# Fitting a nanobody to the helices and loops of 4-vinyl reductase

A surface built from helices and loops sets a binder two chemical tasks at once. Its hydrocarbon side chains must be covered closely enough to exclude water, while any amides, charges and backbone groups buried along with them need new partners. Here the surface belongs to bacterial 4-vinyl reductase 4VR, possibly a single domain of it, and the binder is a nanobody of 126 residues.

Target sequence: MTSVEAFRGLHYPNKIGRLCFLSLEEVMGQNGVKALLRLADLHQYLDAYPPNDLKREFPFEAIAAYSVALGTMYGPRGARGLELRAGRVAFSLGLKEFGPLLGMADLALKLMPITMKLKIALNATAQTFDRFSDQASHVEEERGQFVYHITKCSNCISRPEPGPVFYIARGIIEEATAWVSGGRRFAVEQCSCMAQGAPSCSFNIGKEPLE

Starting nanobody: QVQLVESGGGLVQAGGSLRLSCAVSGRTSSINNVGWFRQAPGKEREFVAGINKMVSKTYVADSAKGRFTISRDNAKNSVYLQMDSLKPEDTALYYCAATDLILLGAVRREELYDYWGQGTQVTVSS

Modelled complex:
């Protein structure tokens, strides 16, 4: 069991940090992000978001800091909604930035059964973070569900409240499954959190569309 | 952490056949795409055939369709390229490559492959 404090000093590439702030900007506006950055004590980003490159300089602590600040600004339900929406936007923006290299328009993917589409999309999403960042992520398949694991988790660093609260990641997962299925919804629920002592931050994804 | 060793190259007359093997060792459980690429003298390296483990899907370049078949033996952690009806234009150094990426578009994209073999020469005489 790894203490979440061991994740201090780990990073995302600047490009992912940039996408996070652009996604927040889409859902709360530029002035909202500036207020968020001030509250989160992330003043280094007030005049410029992280540069658009792959240098691993965007600290894990920044994710936790702005997530906590969102809770302060909007309360827990408001922050959850904003983070879920920002996660969905972040997936869409990430698809533009990484999609051509990853061949996301492959016709063979479009012809596959829905369970296989989910498996591919979830593993591709986990692999993008695992390959291009210090976030360790992988997917397991179970009988009724997939389980998306984050084993080096940014959101759990120095959290004031316990519990599964990584809503940006949940939003990313939700949009990945919606994108690959042509808009179908699937049950997505965070089932464990490293801030509570679990070995991973894990999300269950149902194999059956909700409607 | 992953090694690829090609074998089966050689000299063959036009119309003949060869079977290339790619033995994959090391952390093989993480490998999903295995591809064959080739480079003829004076030309850029090009995709020949590939296989995606997760969806058990194979891909063959247009120039090789109907003549080349890629297959996999999970028990031996090996990938094979059966090359039939060989032409002088097939003369090239053939490389096996692997990546853990599961994306189907990645199969054809050499820049997305992390592990490469040393290559095996195929020479097709007229």
């Amino acid at each position: 069991m790894t203490s979440v404090e061991a994740f201090r000093g780990l990073h995302y590439p600047n490009k992912i940090g940039r996408l996070c702030f652009l996604s927040l900007e889409e859902v709360m506006g530029q002035n909202g992000v500036k207020a968020l950055l001030r509250l989160a004590d992330l003043h280094q980003y007030l005049d410029a978001y992280p540069p658009n490159d792959l240098k691993r300089e965007f600290p894990f602590e920044a994710i936790a800091a702005y997530s906590v600040a969102l809770g302060t600004m909007y309360g827990p339900r408001g922050a959850r909604g904003l983070e879920l929406r920002a996660g969905r936007v972040a997936f869409s923006l990430g698809l533009k930035e990484f999609g051509p290299l990853l061949g996301m328009a492959d016709l063979a993917l479009k012809l596959m059964p829905i369970t296989m589409k989910l498996k591919i999309a979830l593993n591709a999403t986990a692999q993008t973070f695992d390959r291009f960042s210090d976030q360790a992520s992988h997917v397991e398949e179970e009988r009724g569900q997939f389980v998306y694991h984050i084993t080096k988790c940014s959101n759990c660093i120095s959290r004031p409240e316990p519990g599964p609260v990584f809503y940006i990641a949940r939003g990313i997962i939700e949009e990945a499954t919606a994108w690959v299925s042509g808009g179908r919804r699937f049950a997505v629920e965070q089932c464990s959190c490293m801030a509570q002592g679990a070995p991973s931050c894990s999300f269950n994804i149902g194999k059956e569309p909700l409607e | 952490q992953v090694q690829l060793v090609e074998s089966g190259g050689g000299l063959v007359q036009a119309g003949g056949s060869l079977r290339l093997s790619c033995a994959v060792s090391g952390r093989t459980s993480s490998i999903n795409n295995v591809g064959w690429f080739r480079q003829a003298p004076g030309k850029e390296r090009e995709f020949v055939a590939g296989i995606n483990k997760m969806v058990s899907k194979t891909y063959v370049a247009d120039s090789a369709k109907g003549r080349f078949t890629i297959s996999r033996d999970n028990a031996k952690n090996s990938v094979y390229l059966q090359m039939d009806s060989l032409k002088p234009e097939d003369t090239a150094l053939y490389y096996c490559a692997a990546t853990d990426l599961i994306l189907l578009g990645a199969v054809r994209r050499e820049e997305l492959y992390d592990y490469w073999g040393q290559g095996t020469q195929v020479t097709v005489s007229s």

The structures and binding effects described here may be plausible, but all are computed and none is measured. Residues are numbered sequentially along each chain, without an antibody numbering scheme. Mutations always belong to the nanobody, whose recognition loops are CDR1, CDR2 and CDR3. Each variant is made from, and compared with, the best design so far, called the working design.

## 1. V55M/L101M/I102V

Val55 in CDR2 and Leu101 in CDR3 become flexible methionines, and neighbouring Ile102 is shortened by a carbon. The starting design has no reliable placement on the target, so the old residues have no assignable partners.

The predicted effect is negative. The variant also lacks a dependable binding mode, leaving no contacts to explain the decline.

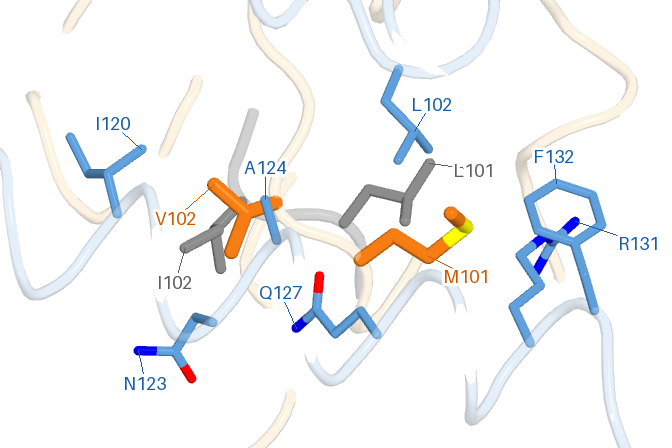
I102V and L101M near target Ile120, Gln127 and Arg131, with old side chains gray, new ones orange and target residues blue. Each close-up shows one of several predicted models, with close polar atoms joined by dashes; the description keeps to bonds found in a majority of the models.

## 2. V55Y/D100N/L101M/L103V

This variant puts an aromatic ring in CDR2. In CDR3 it neutralizes Asp100, makes Leu101 a methionine and shortens Leu103. None of the original residues has a known contact.

By the model, it is less likely to bind. Its position on the target stays uncertain, and the changes in charge and shape cannot be separated.

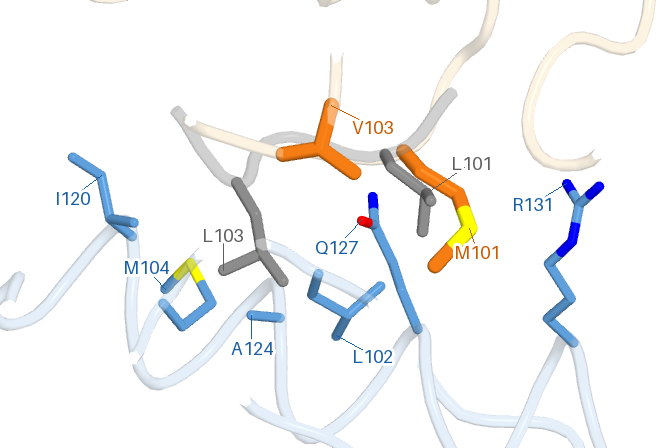
L101M and L103V beside target Leu102, Met104, Gln127 and Arg131.

## 3. D100A/L104W

Two CDR3 residues without established partners change in opposite directions: Asp100 shrinks to alanine and Leu104 grows to tryptophan.

The pair is predicted to be deleterious. Tryptophan offers a broad face for burial, but no convincing complex emerges to show whether there is room for it.

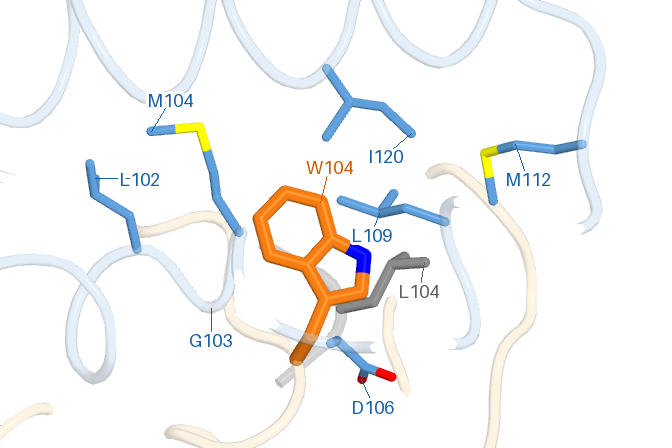
L104W with target Leu102, Met104, Leu109 and Ile120.

## 4. L101M/G105S

Methionine replaces Leu101, and Gly105 gains a hydroxyl-bearing side chain that narrows its backbone freedom. The partners of both original CDR3 residues are unknown.

These modest changes have a negative predicted effect. With the nanobody still not securely docked, the structure offers no reason.

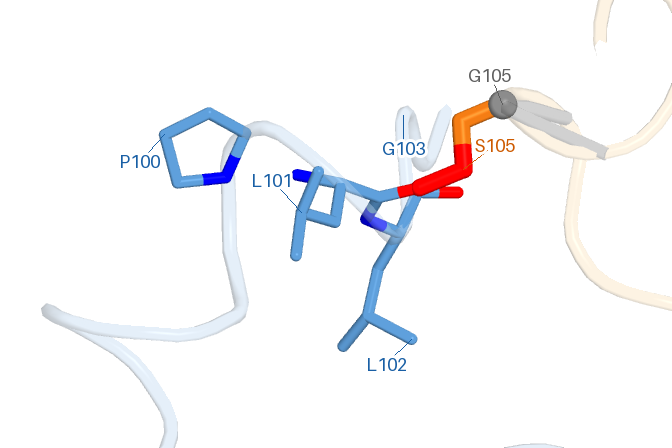
G105S near target Pro100 through Gly103, with the old binder laid onto the new pose.

## 5. V55T/G105E/A106L

Val55 in CDR2 becomes threonine, similar in shape but polar. The small CDR3 residues Gly105 and Ala106 acquire an acid and a branched hydrocarbon. Again, no prior contacts can be assigned.

The variant is less likely to bind, by the model. Its placement is unresolved, so the starting sequence remains the working design.

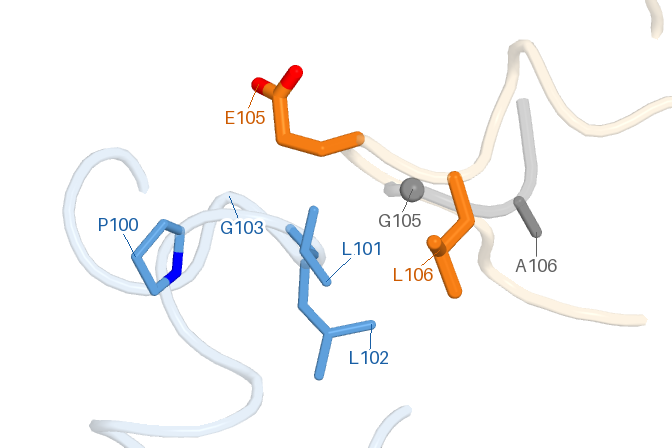
G105E and A106L near target Pro100 through Gly103, with the old binder laid onto the new pose.

## 6. T99P/L101A/L104F/L112A

Within CDR3, proline replaces Thr99, Leu101 and Leu112 are cut back to alanine, and Leu104 becomes aromatic. What these residues originally touch is undetermined.

The combination is predicted to be deleterious, and no trustworthy interface appears. Both variants with an aromatic residue at 104 have fared worse, although neither tests it alone.

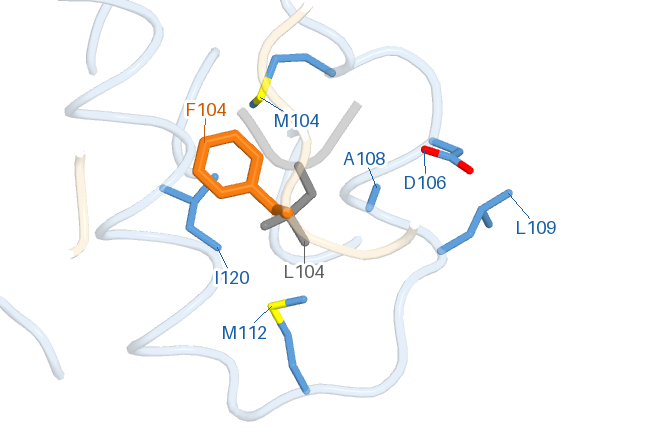
L104F with target Met104, Leu109, Met112 and Ile120.

## 7. S56D/L101M/L104P

Ser56 in CDR2 becomes an acid, while CDR3 receives methionine for Leu101 and proline for Leu104. The old side chains have no defined contacts.

The predicted effect is positive, and all three mutations enter the working design. A credible complex now appears. The nanobody's Met101 lies against target Gln127 and Arg131, its Pro104 rests on target Leu107, and its Asp56 has no consistent partner.

Proline restricts the backbone and may hold CDR3 in a suitable shape. L101M has already appeared in variants that fared worse, so the gain probably depends on at least one of its companions.

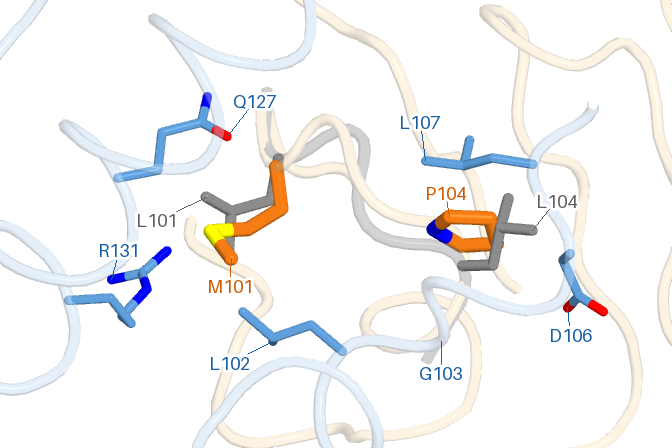
L104P and L101M with target Leu107, Gln127 and Arg131, the old binder laid onto the new pose.

## 8. N33A/V55M/I102V/G105S

Asn33 in CDR1 and Val55 in CDR2 make no persistent target contact. In CDR3, Ile102 sits against target Ile120, Asn123, Ala124 and Gln127, and its backbone hydrogen-bonds to Gln127. The nanobody's Gly105 forms a backbone-to-backbone hydrogen bond with target Leu102.

The model makes this variant more likely to bind, and it becomes the working design. Met55 reaches target Leu107, Lys110 and Ile120. Val102 retains the Gln127 bond and packs on Asn123 and Ala124. Ser105 keeps glycine's backbone bond, touches target Leu102 and adds side-chain hydrogen bonds to the backbone of target Leu101 and Leu102. Ala33 has no steady partner.

The added nonpolar burial and hydroxyl bonding could both contribute. V55M, I102V and G105S all featured in earlier setbacks, which suggests that their value depends on the surrounding sequence.

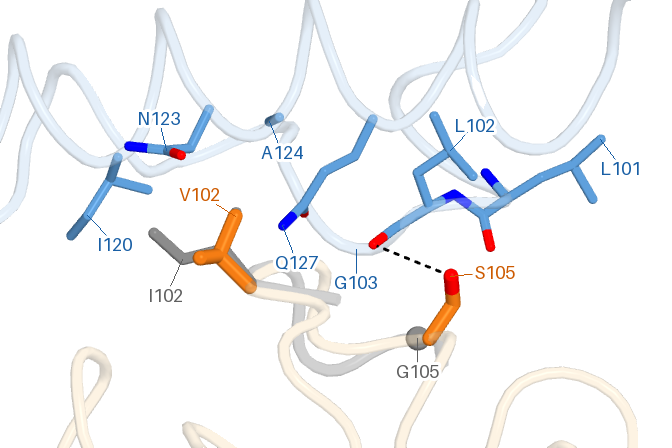
I102V and G105S with target Leu101, Leu102, Asn123, Ala124 and Gln127.

## 9. V102L/L103F

Adjacent CDR3 residues are enlarged. Val102 contacts target Asn123 and Ala124 and bonds through its backbone to Gln127, while Leu103 nestles among target Leu102, Met104 and Ala124.

The predicted effect is strongly negative, and the defined binding mode disappears. Both residues approach the small target Ala124, where a close fit may leave little room for extra bulk. Since isoleucine is accommodated at 102, branching may matter there as much as size.

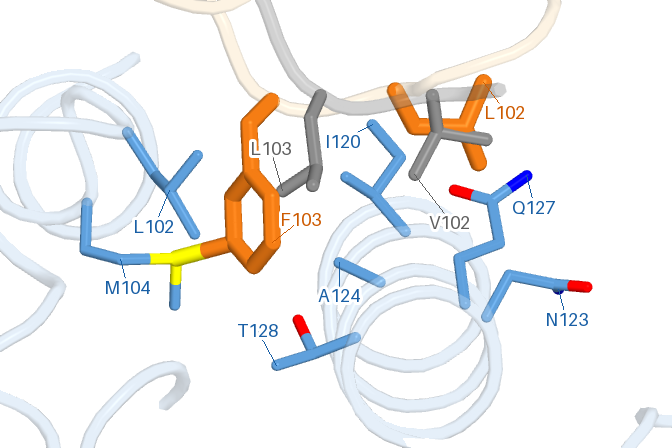
L103F and V102L among target Leu102, Met104, Asn123 and Ala124.

## 10. M101N/S105F/D114Q

All three positions lie in CDR3. Met101 leans on target Gln127 and Arg131, Ser105 hydrogen-bonds to the backbone of target Leu101 and Leu102, and Asp114 forms a salt bridge with target Arg131.

This set is predicted to be highly deleterious, and the docking becomes unreliable. Asparagine lacks methionine's nonpolar reach, phenylalanine has no hydroxyl, and glutamine has no charge. Any of these losses could be responsible.

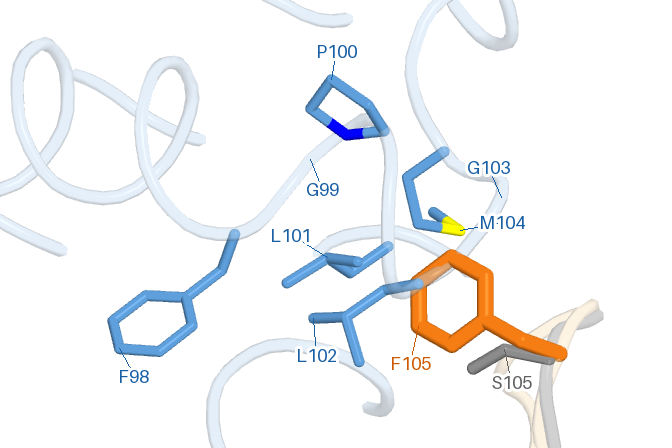
S105F near target Pro100 through Met104, with the variant laid onto the earlier design's pose.

## 11. N52H/D100K

Asn52 in CDR2, which has no stable target partner, becomes histidine. Asp100 in CDR3, which makes a salt bridge with target Arg131 and a backbone hydrogen bond to Gln127, has its charge reversed.

The pair is predicted to be beneficial and is carried forward. Lys100 keeps the backbone bond but gives up the salt bridge, and the nanobody's Leu112 loses a backbone bond to Arg131. His52 makes no lasting contact. Elsewhere in CDR2, Met55 and Lys57 now touch target Asp106, and Tyr59 hydrogen-bonds to it.

These CDR2 gains may outweigh the losses, though neither mutation can be credited alone. The salt bridge from 100 appears dispensable, perhaps because the nanobody's Asp114 still pairs with Arg131.

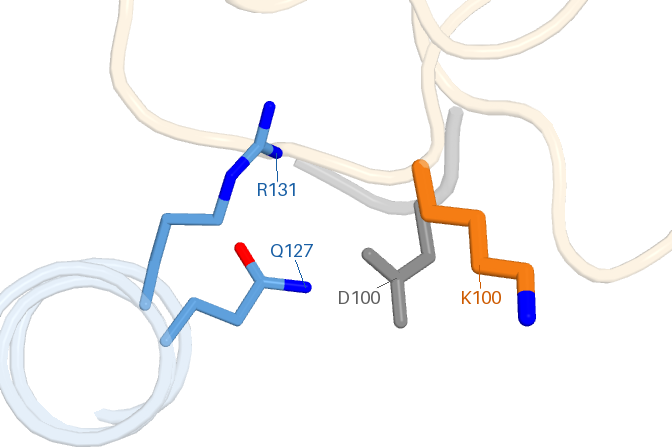
D100K beside target Gln127 and Arg131.

## 12. D56Q/M101Y/P104N/R109L

Asp56 in CDR2 only grazes target Lys110. In CDR3, Met101 packs against target Gln127, Pro104 rests on target Gly103, and Arg109 brushes target Leu101.

By the model, the variant is far less likely to bind, and it has no settled position. Asparagine may release a loop shape that proline maintains, and tyrosine may fit less readily than flexible methionine. The two lost charges further cloud the cause.

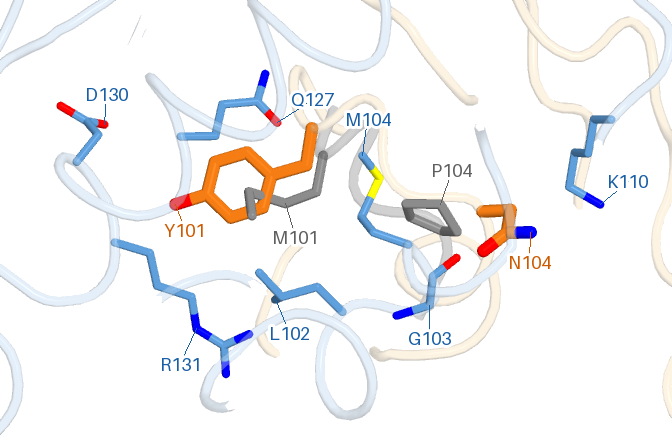
M101Y and P104N with target Gly103, Gln127 and Arg131.

## 13. M54Y/M101T/V102S/E111Y

Met54 in CDR2 covers target Lys119 and Ile120. In CDR3, Met101 touches target Gln127, and Val102 packs on Ile120, Asn123 and Gln127 while keeping its backbone bond to Gln127. The backbone of the nanobody's Glu111 bonds to target Arg131.

A large negative effect is predicted, with no dependable complex remaining. Threonine and serine offer less hydrocarbon to the target helix, while tyrosine at 54 may crowd it. Backbone bonds remain chemically possible, but they probably rely on side-chain packing to align them.

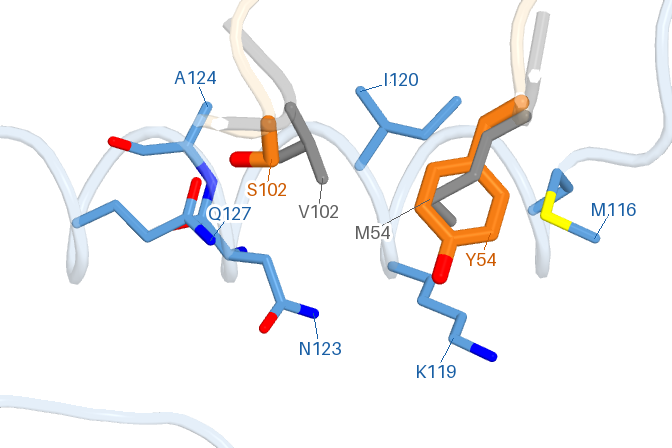
V102S and M54Y near target Lys119, Ile120, Asn123 and Gln127, with the variant laid onto the earlier design's pose.

## 14. K53L/K57V/E110P

Three charged residues become nonpolar. Lys57 in CDR2 lies against target Asp106, whereas Lys53 in CDR2 and Glu110 in CDR3 have no regular partners on the target.

The predicted effect is positive, and the working design takes all three mutations. None of the new side chains contacts the target consistently, but the nanobody shifts. Its Met54 gains target Met116. Its Met55 leaves target Asp106 and Leu107, loses a backbone bond to Lys110, and settles on Leu109 and Met112.

The benefit is probably indirect, with altered loops presenting both methionines to more hydrophobic surroundings.

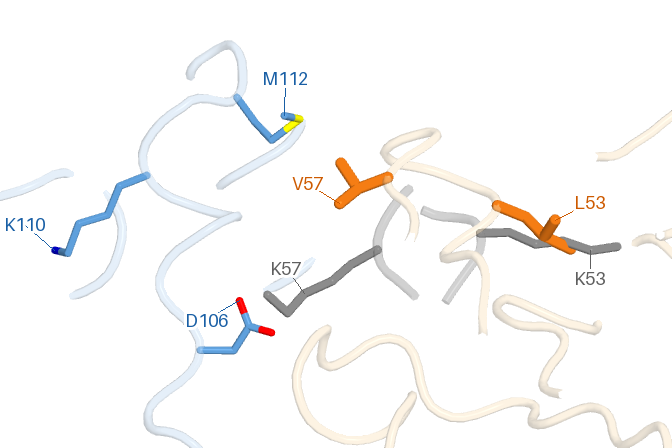
K57V and K53L near target Asp106, Lys110 and Met112.

## 15. Y59R/L103S/D114K

Tyr59 in CDR2 packs against and hydrogen-bonds to target Asp106. In CDR3, Leu103 contacts target Leu102 and Ala124, and Asp114 pairs with target Arg131.

The mutations are predicted to be severely deleterious, and the placement becomes uncertain. Arginine could in principle pair with Asp106, but serine removes nonpolar packing and lysine puts a like charge near Arg131. Their separate costs are unknown.

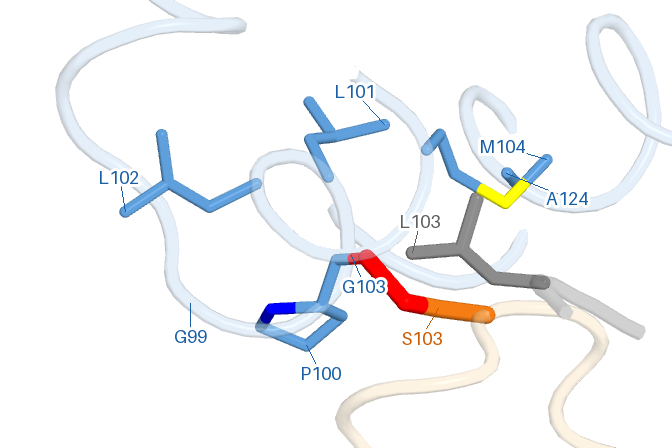
L103S with target Leu102, Met104 and Ala124.

## What the predictions favor

Variant 14 is the best design overall. It accumulates the mutations of variants 7, 8, 11 and 14, has a confidently modelled interface, and is far more likely to bind than the starting nanobody, by the model.

Final nanobody: QVQLVESGGGLVQAGGSLRLSCAVSGRTSSINAVGWFRQAPGKEREFVAGIHLMMDVTYVADSAKGRFTISRDNAKNSVYLQMDSLKPEDTALYYCAATKMVLPSAVRRPELYDYWGQGTQVTVSS

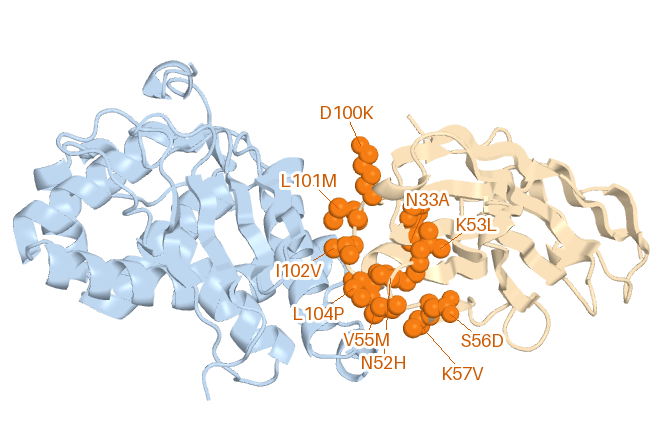
The whole final complex, with the target pale blue, the binder pale orange and side chains that differ from the start as orange spheres.

The predictions favor flexible hydrocarbon in CDR2. The nanobody's Met54 covers target Met116, Lys119 and Ile120, and its Met55 meets Leu109, Met112, Met116 and Ile120. CDR3 contributes closely sized nonpolar residues: Met101 against target Gln127 and Arg131, compact Val102 along the helix from Ile120 to Gln127, and Leu103 against target Leu102 and Ala124. Pro104, now touching target Asp106, may help shape this loop.

Polar contacts complete the modelled fit. The backbones of nanobody residues 100 and 102 bond to target Gln127. Small Ser105 bonds to the backbone of target Leu102 and Gly103, and Arg109 to that of target Pro100. Tyr59 supplies a hydroxyl for target Asp106, and Asp114 a negative charge for Arg131, while position 100 need not be acidic.

The predictions disfavor aromatic bulk at nanobody positions 54 and 101 through 105, small polar replacements at 101 through 104, and loss of the acid at 114. Because every variant combines mutations, these preferences are inferences from groups of changes.